The target, a low copy number virion structural protein from Bacillales: MSGFAVSYVAGGRFDPPFMPTKRFPFIEGIRIEMSSSEPVVVHKYTVPQDAELISIAMAASRYYDTDYWGVKVNGKVLAKSIYTKDLPEGLYLMVVVPLKAGDEIELTYTNASQTGKAVWFNYQMLV

The starting antibody Fv: VH: QVQLVQSGAEVKKPGSSVKVSCKASGYTFTKYTISWVRQAPGQGLEWMGRIGPKYGRTNYAQKFQGRVTITADKSTSTAYMELSSLRSEDTAVYYCARALEPYNATTGGLYWGQGTTVTVSS VL: QSVLTQPPSASGTPGQRVTISCSGSSSNIGTFDVNWYQQLPGTAPKLLIYDDDQRPRGVPDRFSGSKSGTSASLAISGLQSEDEADYYCAAFDLSSYSYVFGGGIKLTVL

The predicted pose of the binder on its target:
């Protein structure tokens, strides 16, 4: 569509990455298992193709309000200290995160409760 | 105001044990990690271990595994560090420190106790 | 050898900018936030920088932290005589499941 319109809001404009430029959904799920002897676990995911990250969903087999997780992209912090609760949660991005093939998403889960559990993370991307 | 007050200096013989207390005030005791750090004379800082918030889980540096026990008494807001089988190289100042943020297990300490000198000599 | 490596000493003159380095690995600085501590003689350590580059309340803005890859730096601008102290970097280390300190660096103000 040629319908490009310029919209003015006080001091702002609408450019990527505010709006996605990709349209096909791609979801990558990971499962991290830990024991009571692992106070921290780290998982690294290599992005397989150019993408736009829109959310990360999280679930666990057990929830402790002292546990938390964070995310880095290519060594830069995207999210830190996201504490878990007694139900599944997620990180929902208002602005997409542009990714290139070969980029690394690093998840850190701090098992401060030091309990055995599995945690699942789903990277929700547009490609 | 957050305050950590430690027990007084101790002189111990090799092979004995020492238990240092750290009384906390000015915050919700069970929300924060307490770490123990020591410093031998003329040496750098050495992390010994921690006791985590709410559930009281402990994590010890490998060097001290089997000799150190960190505990807490919620009713008195007091953390304890006990080091057994003392040697002369355990002569140091022992500090307790409270984490910066609630529930954070990987962050270093914002508030520090005044330190407790432990001397191990025959 | 400390897991985090710092030079043993540094010096500067009043008003100068001094940069203090800290080298680690992907299991510590490359994954976890770096903290910096100042220790004046005969006193407990004081937190200067947390989360790589954040200052606690009461720490002057002439102290700044940065991190690149597995290395971190503390910069002190407008050096003052009261900045003469020992400085430690620290981070959590995944390979040992322990918080680790650098060996410390003695800063002398000439």
């Amino acid at each position: 569509m040629s319908g490009f319109a310029v919209s003015y809001v006080a001091g702002g404009r609408f450019d990527p990455p505010f709006m996605p430029t990709k349209r096909f959904p791609f979801i990558e799920g990971i499962r991290i298992e830990m024991s009571s002897s692992e106070p921290v676990v780290v998982h690294k995911y290599t992005v397989p193709q150019d993408a736009e990250l829109i959310s990360i969903a999280m679930a666990a087999s057990r929830y402790y309000d002292t546990d938390y997780w964070g995310v880095k992209v290519n060594g830069k912090v995207l999210a830190k200290s996201i504490y878990t609760k007694d139900l599944p949660e997620g990180l929902y991005l208002m602005v997409v995160v542009p990714l290139k093939a070969g980029d690394e998403i690093e998840l850190t889960y701090t098992n401060a409760s030091q309990t055995g559990k599995a945690v699942w993370f789903n990277y929700q991307m547009l490609v | 105001q957050v305050q950590l007050v430690q027990s007084g200096a101790e002189v111990k013989k090799p092979g004995s044990s020492v238990k240092v207390s750290c009384k906390a005030s000015g915050y919700t005791f069970t929300k924060y990690t307490i770490s123990w750090v020591r410093q031998a004379p003329g040496q750098g800082l050495e992390w010994m271990g921690r006791i985590g918030p709410k559930y009281g889980r402990t994590n010890y540096a490998q060097k001290f595994q089997g000799r150190v026990t960190i505990t807490a008494d919620k009713s008195t807001s007091t953390a304890y560090m006990e080091l057994s089988s003392l040697r002369s190289e355990d002569t140091a100042v022992y500090y307790c420190a409270r984490a910066l943020e609630p529930y954070n297990a990987t962050t270093g300490g914002l508030y520090w106790g005044q330190g407790t000198t432990v001397t191990v000599s025959s | 050898q400390s897991v985090l490596t710092q030079p043993p000493s540094a010096s500067g003159t009043p008003g100068q900018r001094v940069t203090i380095s800290c080298s680690g690995s992907s299991s510590n600085i490359g994954t976890f936030d770096v903290n910096w501590y100042q220790q004046l003689p005969g006193t407990a350590p004081k937190l200067l920088i947390y989360d790589d580059d954040q200052r606690p309340r009461g720490v002057p803005d002439r102290f700044s932290g940065s991190k690149s890859g597995t290395s971190a730096s503390l910069a002190i601008s407008g050096l003052q005589s009261e900045d003469e102290a020992d400085y430690y970097c620290a981070a959590f280390d995944l390979s040992s499941y322990s918080y680790v300190f650098g060996g410390g660096i003695k800063l002398t103000v000439l």

The site combined loops and strands. The heavy chain lay against target Tyr64 to Thr66, Tyr68, Tyr83 and Ala112 to Gln114. The light chain covered target Glu38 to Val40 and Val42, and made polar contacts with Lys72 and Lys80. Residues are numbered sequentially along each chain, not by an antibody scheme. All structures and binding effects described here were predicted, and none was measured.

## Candidate 1: heavy-chain Lys54Ala

Heavy-chain Lys54, in CDR-H2, rested against target Asp65 and Thr66 and formed a salt bridge with the aspartate. With alanine in its place, the candidate was expected to be a weaker binder than the start. No reliable pose emerged, but a methyl group was probably too small to cover this loop.

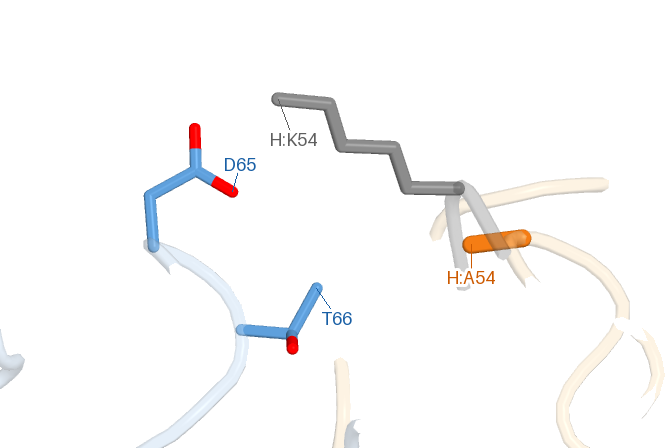
Heavy-chain Lys54Ala near target Asp65 and Thr66, with the old side chain gray, the new one orange and target residues blue. In every panel, a dashed line is a polar contact in that particular model; only those that persist from model to model count as bonds in the text.

## Candidate 2: heavy-chain Tyr103Ile

Isoleucine replaced heavy-chain Tyr103, a CDR-H3 residue lying against target Thr66 and Tyr83. The substitution was computed to be strongly unfavorable. Its contacts could not be assigned with confidence, though a branched aliphatic group may be a poor substitute for a flat ring here.

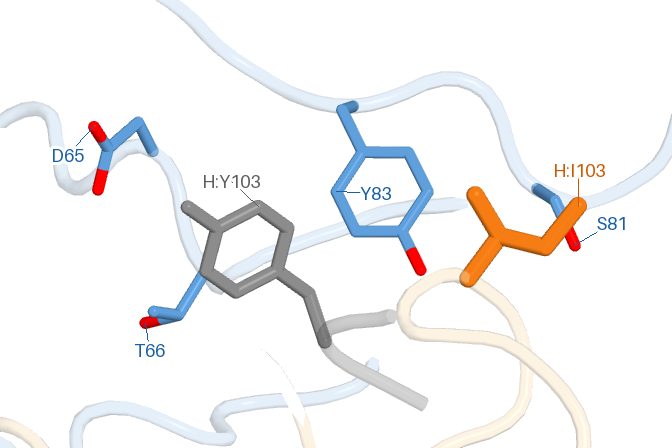
Heavy-chain Tyr103Ile, overlaid on the earlier design's pose, with target Asp65, Thr66, Ser81 and Tyr83.

## Candidate 3: heavy-chain Pro53His

Heavy-chain Pro53 in CDR-H2, which touched target Thr66, became histidine. A weaker binder was expected. The pose was uncertain; proline restricts the backbone, so removing it may have unsettled the loop, or histidine may have been too bulky.

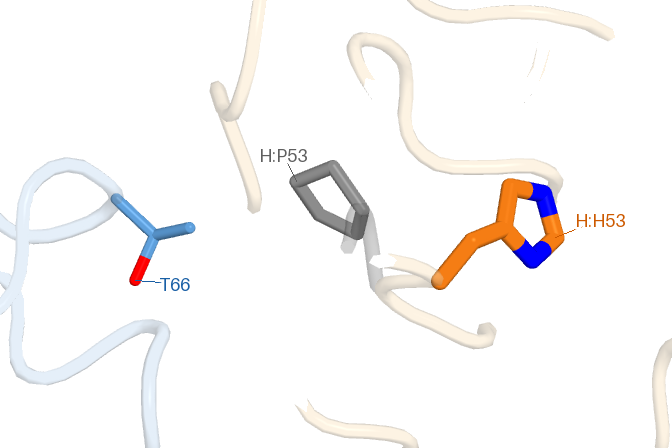
Heavy-chain Pro53His beside target Thr66.

## Candidate 4: heavy-chain Lys54Thr

Threonine took the place of heavy-chain Lys54, which contacted target Asp65 and Thr66. This was computed to be unfavorable. The model gave no dependable placement, but a short, branched side chain plausibly lacked the reach needed.

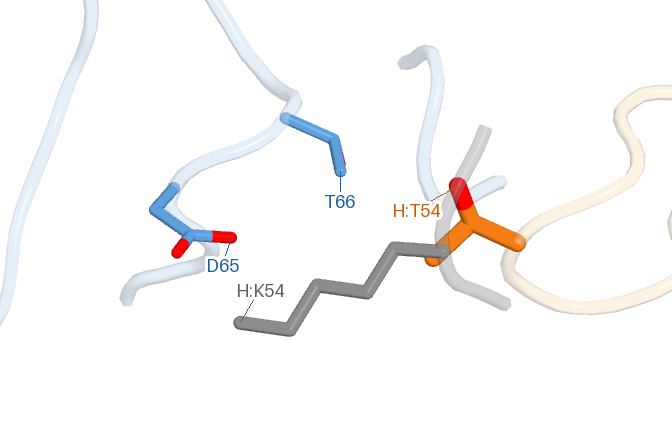
Heavy-chain Lys54Thr with target Asp65 and Thr66.

## Candidate 5: heavy-chain Tyr103Ser

The ring of heavy-chain Tyr103, which met target Thr66 and Tyr83, gave way to serine. The candidate was expected to bind more weakly. Although its geometry remained unresolved, the result suggested that a hydroxyl alone could not stand in for tyrosine.

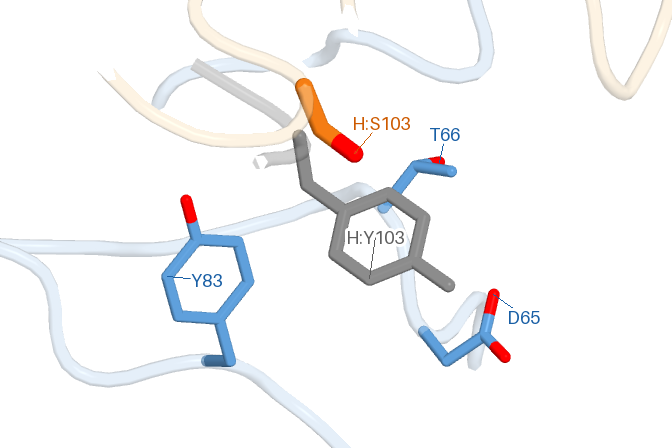
Heavy-chain Tyr103Ser near target Asp65, Thr66 and Tyr83.

## Candidate 6: heavy-chain Tyr103Phe

This substitution removed only the hydroxyl from heavy-chain Tyr103, next to target Thr66 and Tyr83. It was computed to be about neutral, and tyrosine stayed. Phenylalanine kept both contacts, implying that the ring did most of the work.

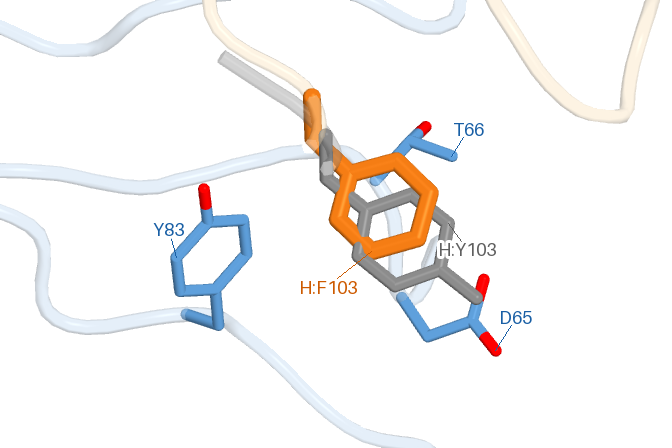
Heavy-chain Tyr103Phe with target Asp65, Thr66 and Tyr83.

## Candidate 7: heavy-chain Tyr103Trp

Tryptophan brought a double ring to where heavy-chain Tyr103 touched target Thr66 and Tyr83. The computed effect was unfavorable. No trustworthy pose was found, but aromatic character was apparently not enough: the size and shape of the ring probably mattered too.

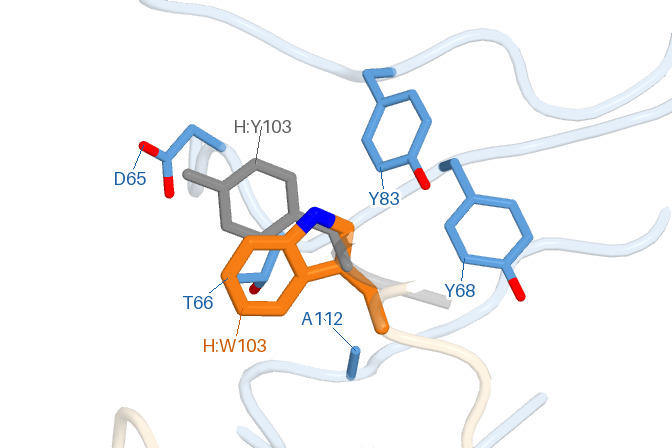
Heavy-chain Tyr103Trp among target Asp65, Thr66, Tyr68, Tyr83 and Ala112.

## Candidate 8: heavy-chain Tyr55Asn

Heavy-chain Tyr55 in CDR-H2 spanned two target loops, contacting Tyr64, Thr66 and Ser113. Changing it to asparagine was expected to give a weaker binder. The new contacts were unclear, but a small amide seemed unlikely to bridge the same surface.

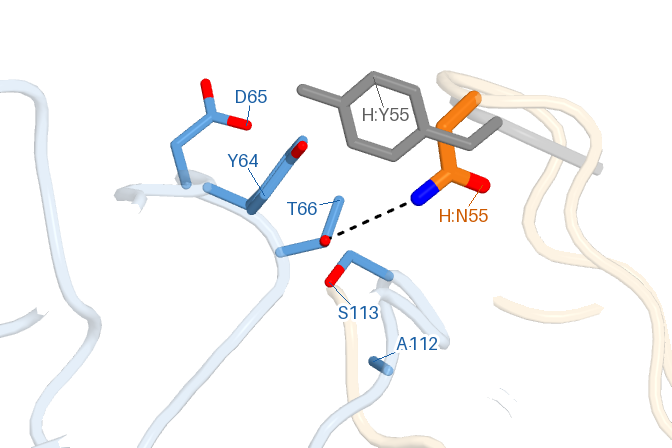
Heavy-chain Tyr55Asn near target Tyr64, Asp65, Thr66, Ala112 and Ser113.

## Candidate 9: heavy-chain Lys54His

Histidine replaced heavy-chain Lys54, the partner of target Asp65 and Thr66. Predicted binding was essentially unchanged, so the start remained the current lead. Histidine touched target Thr66 without forming the salt bridge, and light-chain Leu94 lost contact with target Val40. Set beside alanine and threonine, this suggested that sufficient reach mattered more than the charge pair.

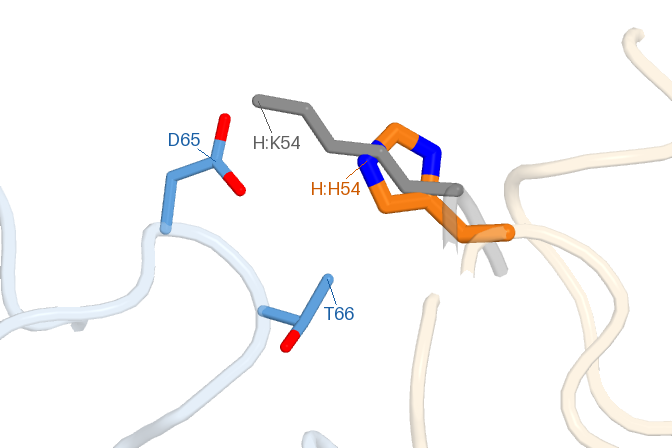
Heavy-chain Lys54His beside target Asp65 and Thr66.

## Candidate 10: heavy-chain Gly52Leu

Heavy-chain Gly52 in CDR-H2, which had no consistent contact with the target, became leucine. This candidate was expected to be a stronger binder and became the current lead. Leucine nestled against target Thr66 and Ala112, while heavy-chain Lys54 lost its packing against target Asp65 but kept the salt bridge. The nonpolar side chain likely filled space that glycine had left empty between two target loops.

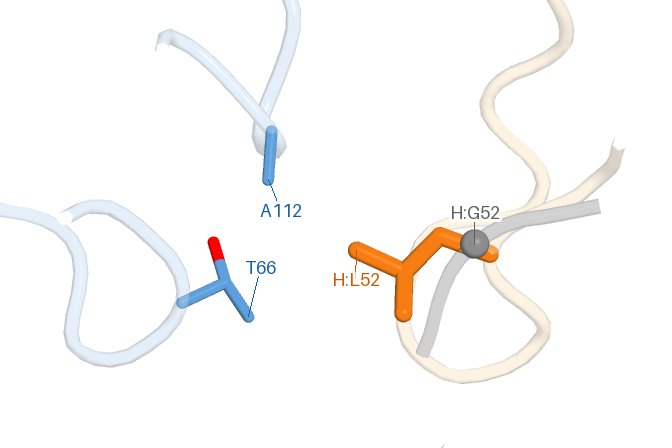
Heavy-chain Gly52Leu with target Thr66 and Ala112.

## Candidate 11: light-chain Asp51Trp

In CDR-L2, light-chain Asp51 formed a salt bridge with target Lys80. Tryptophan there was computed to make little difference relative to the current lead and was not kept. Its ring lay against the same lysine, so new packing may have offset the lost charge pair.

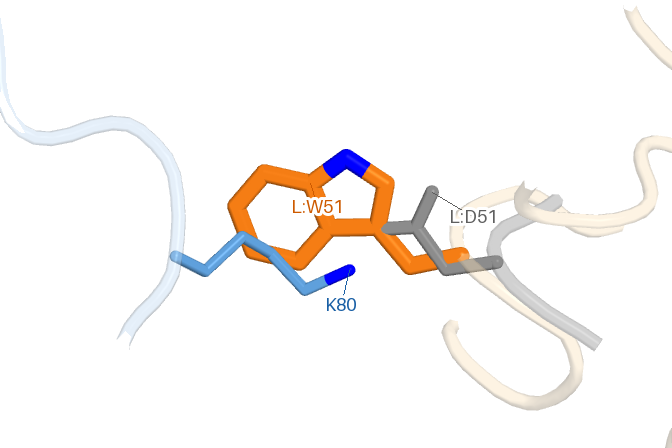
Light-chain Asp51Trp beside target Lys80.

## Candidate 12: heavy-chain Asn104Tyr

Tyrosine replaced heavy-chain Asn104, a CDR-H3 residue hydrogen-bonded to target Tyr68. Computed to be favorable, the substitution joined Gly52Leu in the current lead. The new tyrosine contacted target Tyr68 and Ser81 and hydrogen-bonded to the serine, while the backbone of heavy-chain Ala105 gained a hydrogen bond to target Tyr68. Contacts were lost between heavy-chain Thr106 and target Val40, and between light-chain Thr31 and target Val42. A side chain offering both a broad face and a polar group probably outweighed those losses.

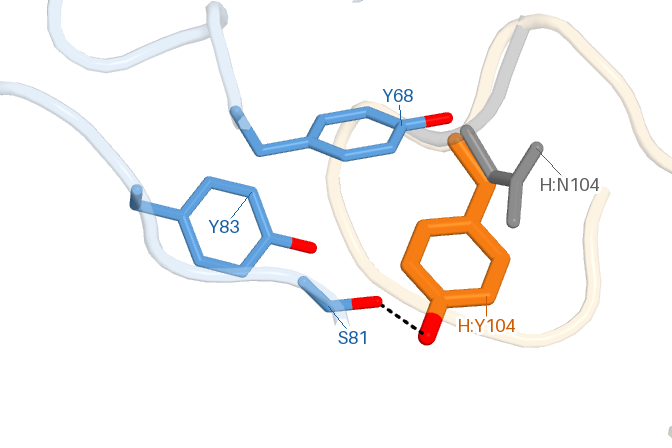
Heavy-chain Asn104Tyr among target Tyr68, Ser81 and Tyr83.

## Candidate 13: heavy-chain Glu101Asp

Heavy-chain Glu101 in CDR-H3 only grazed target Tyr83. Shortening it to aspartate was expected to yield a weaker binder, and glutamate stayed. Aspartate made no lasting target contact, although light-chain Thr31 again met target Val42. With charge unchanged, length may have mattered, but these small contact changes did not fully explain the result.

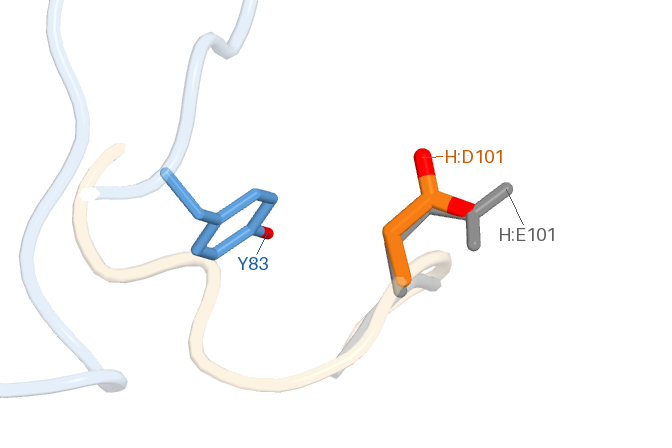
Heavy-chain Glu101Asp near target Tyr83.

## Candidate 14: heavy-chain Ala105Ile

Heavy-chain Ala105 in CDR-H3 touched target Ala112 and hydrogen-bonded through its backbone to target Tyr68. With isoleucine there, a stronger binder was expected, and this became the current lead. Isoleucine reached target Pro39 and Thr110 as well as Ala112, though the backbone hydrogen bond was no longer seen. All three target residues offer nonpolar carbon surface, and burying more of it was the likely benefit.

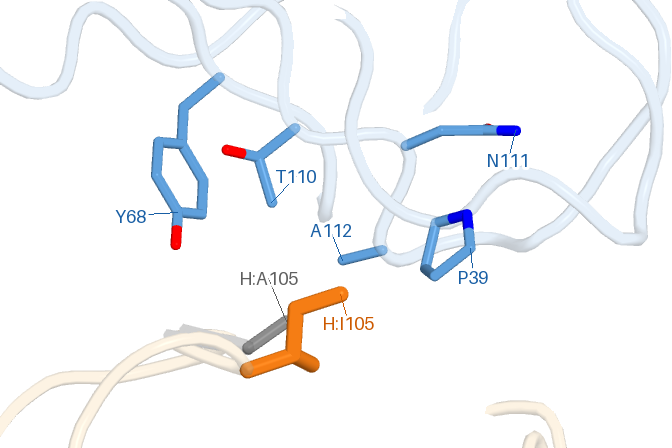
Heavy-chain Ala105Ile among target Pro39, Tyr68, Thr110, Asn111 and Ala112.

## Candidate 15: light-chain Tyr97Phe

Light-chain Tyr97 in CDR-L3, resting on target Glu38 and Pro39, became phenylalanine. The computed effect was roughly neutral, leaving the current lead in place. Both contacts persisted, so the hydroxyl appeared to contribute little.

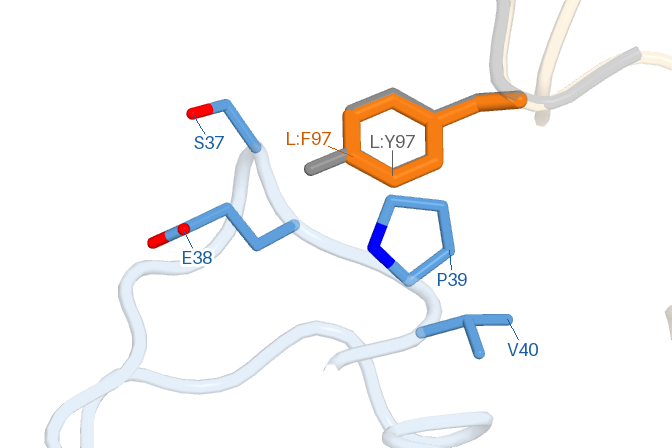
Light-chain Tyr97Phe with target Ser37, Glu38, Pro39 and Val40.

## Candidate 16: heavy-chain Glu101Met

Methionine replaced heavy-chain Glu101, which brushed target Tyr83. The candidate was expected to bind about as well as the current lead and was not adopted. Methionine made the same marginal contact. Together with the aspartate result, this hinted that length counted for more than negative charge.

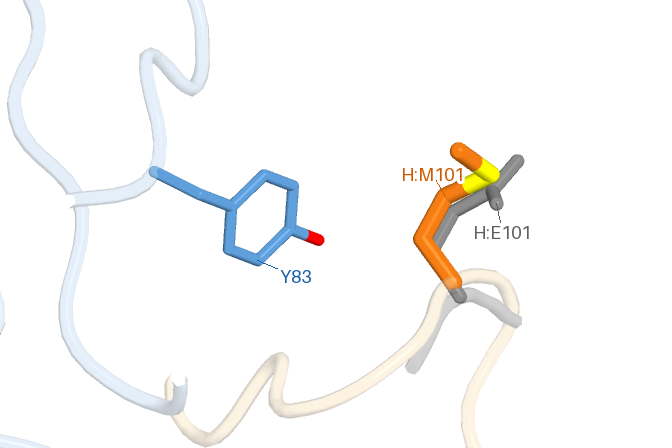
Heavy-chain Glu101Met beside target Tyr83.

## Candidate 17: heavy-chain Asn59Ser

Heavy-chain Asn59 in CDR-H2, in faint contact with target Pro39, became serine. This was computed to be neither favorable nor unfavorable, and asparagine was retained. Serine had no regular contact with the target, suggesting that the original touch had added little.

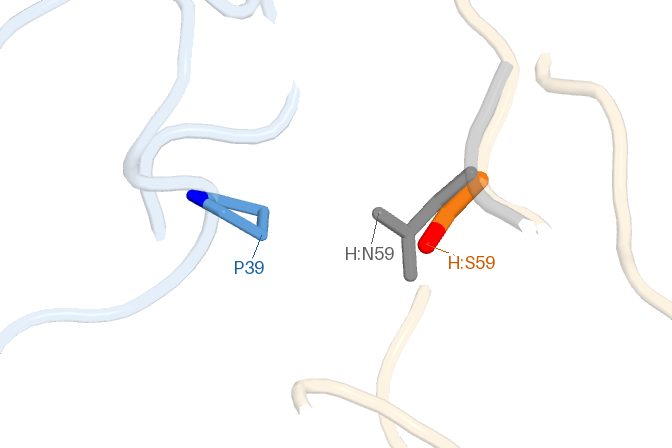
Heavy-chain Asn59Ser near target Pro39.

## What the predictions favored

The best design overall was candidate 14: VH: QVQLVQSGAEVKKPGSSVKVSCKASGYTFTKYTISWVRQAPGQGLEWMGRILPKYGRTNYAQKFQGRVTITADKSTSTAYMELSSLRSEDTAVYYCARALEPYYITTGGLYWGQGTTVTVSS VL: QSVLTQPPSASGTPGQRVTISCSGSSSNIGTFDVNWYQQLPGTAPKLLIYDDDQRPRGVPDRFSGSKSGTSASLAISGLQSEDEADYYCAAFDLSSYSYVFGGGIKLTVL

It carried heavy-chain Gly52Leu, Asn104Tyr and Ala105Ile and was expected to be a far stronger binder than the start. Its interface was predicted with moderate confidence.

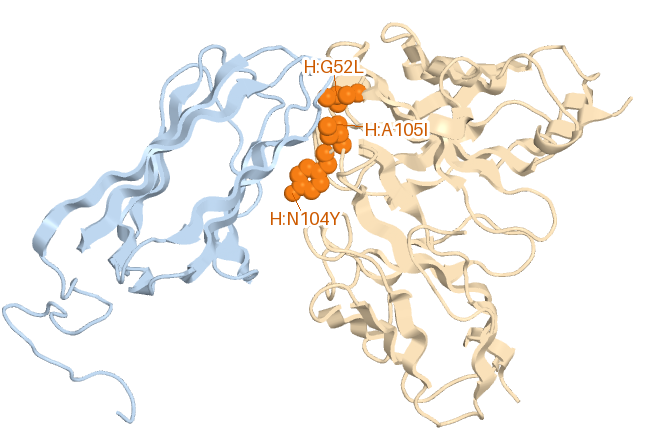
The final complex, with the target pale blue, the binder pale orange and side chains that differ from the start as orange spheres.

Against this target, the predictions favored close packing from CDR-H2 and CDR-H3. On the heavy chain, that meant leucine at 52 against target Thr66 and Ala112, tyrosine at 104 against target Tyr68 and Ser81, and isoleucine at 105 against target Pro39, Thr110 and Ala112. They also favored keeping tyrosine or phenylalanine at heavy-chain 103, tyrosine at 55, proline at 53, lysine or histidine at 54, and a long side chain such as glutamate or methionine at 101.

Around this core, heavy-chain Arg50, Arg57 and Thr58 hydrogen-bonded to the target's Ser113 and Gln114 loop, and light-chain Phe32, Phe92 and Leu94 covered target Val40, though none of these was varied. Light-chain 97 accepted tyrosine or phenylalanine, and light-chain 51 accepted aspartate or tryptophan opposite target Lys80.

The predictions argued against short side chains at heavy-chain 54, 55 and 101, histidine at 53, and tryptophan, serine or especially isoleucine at 103.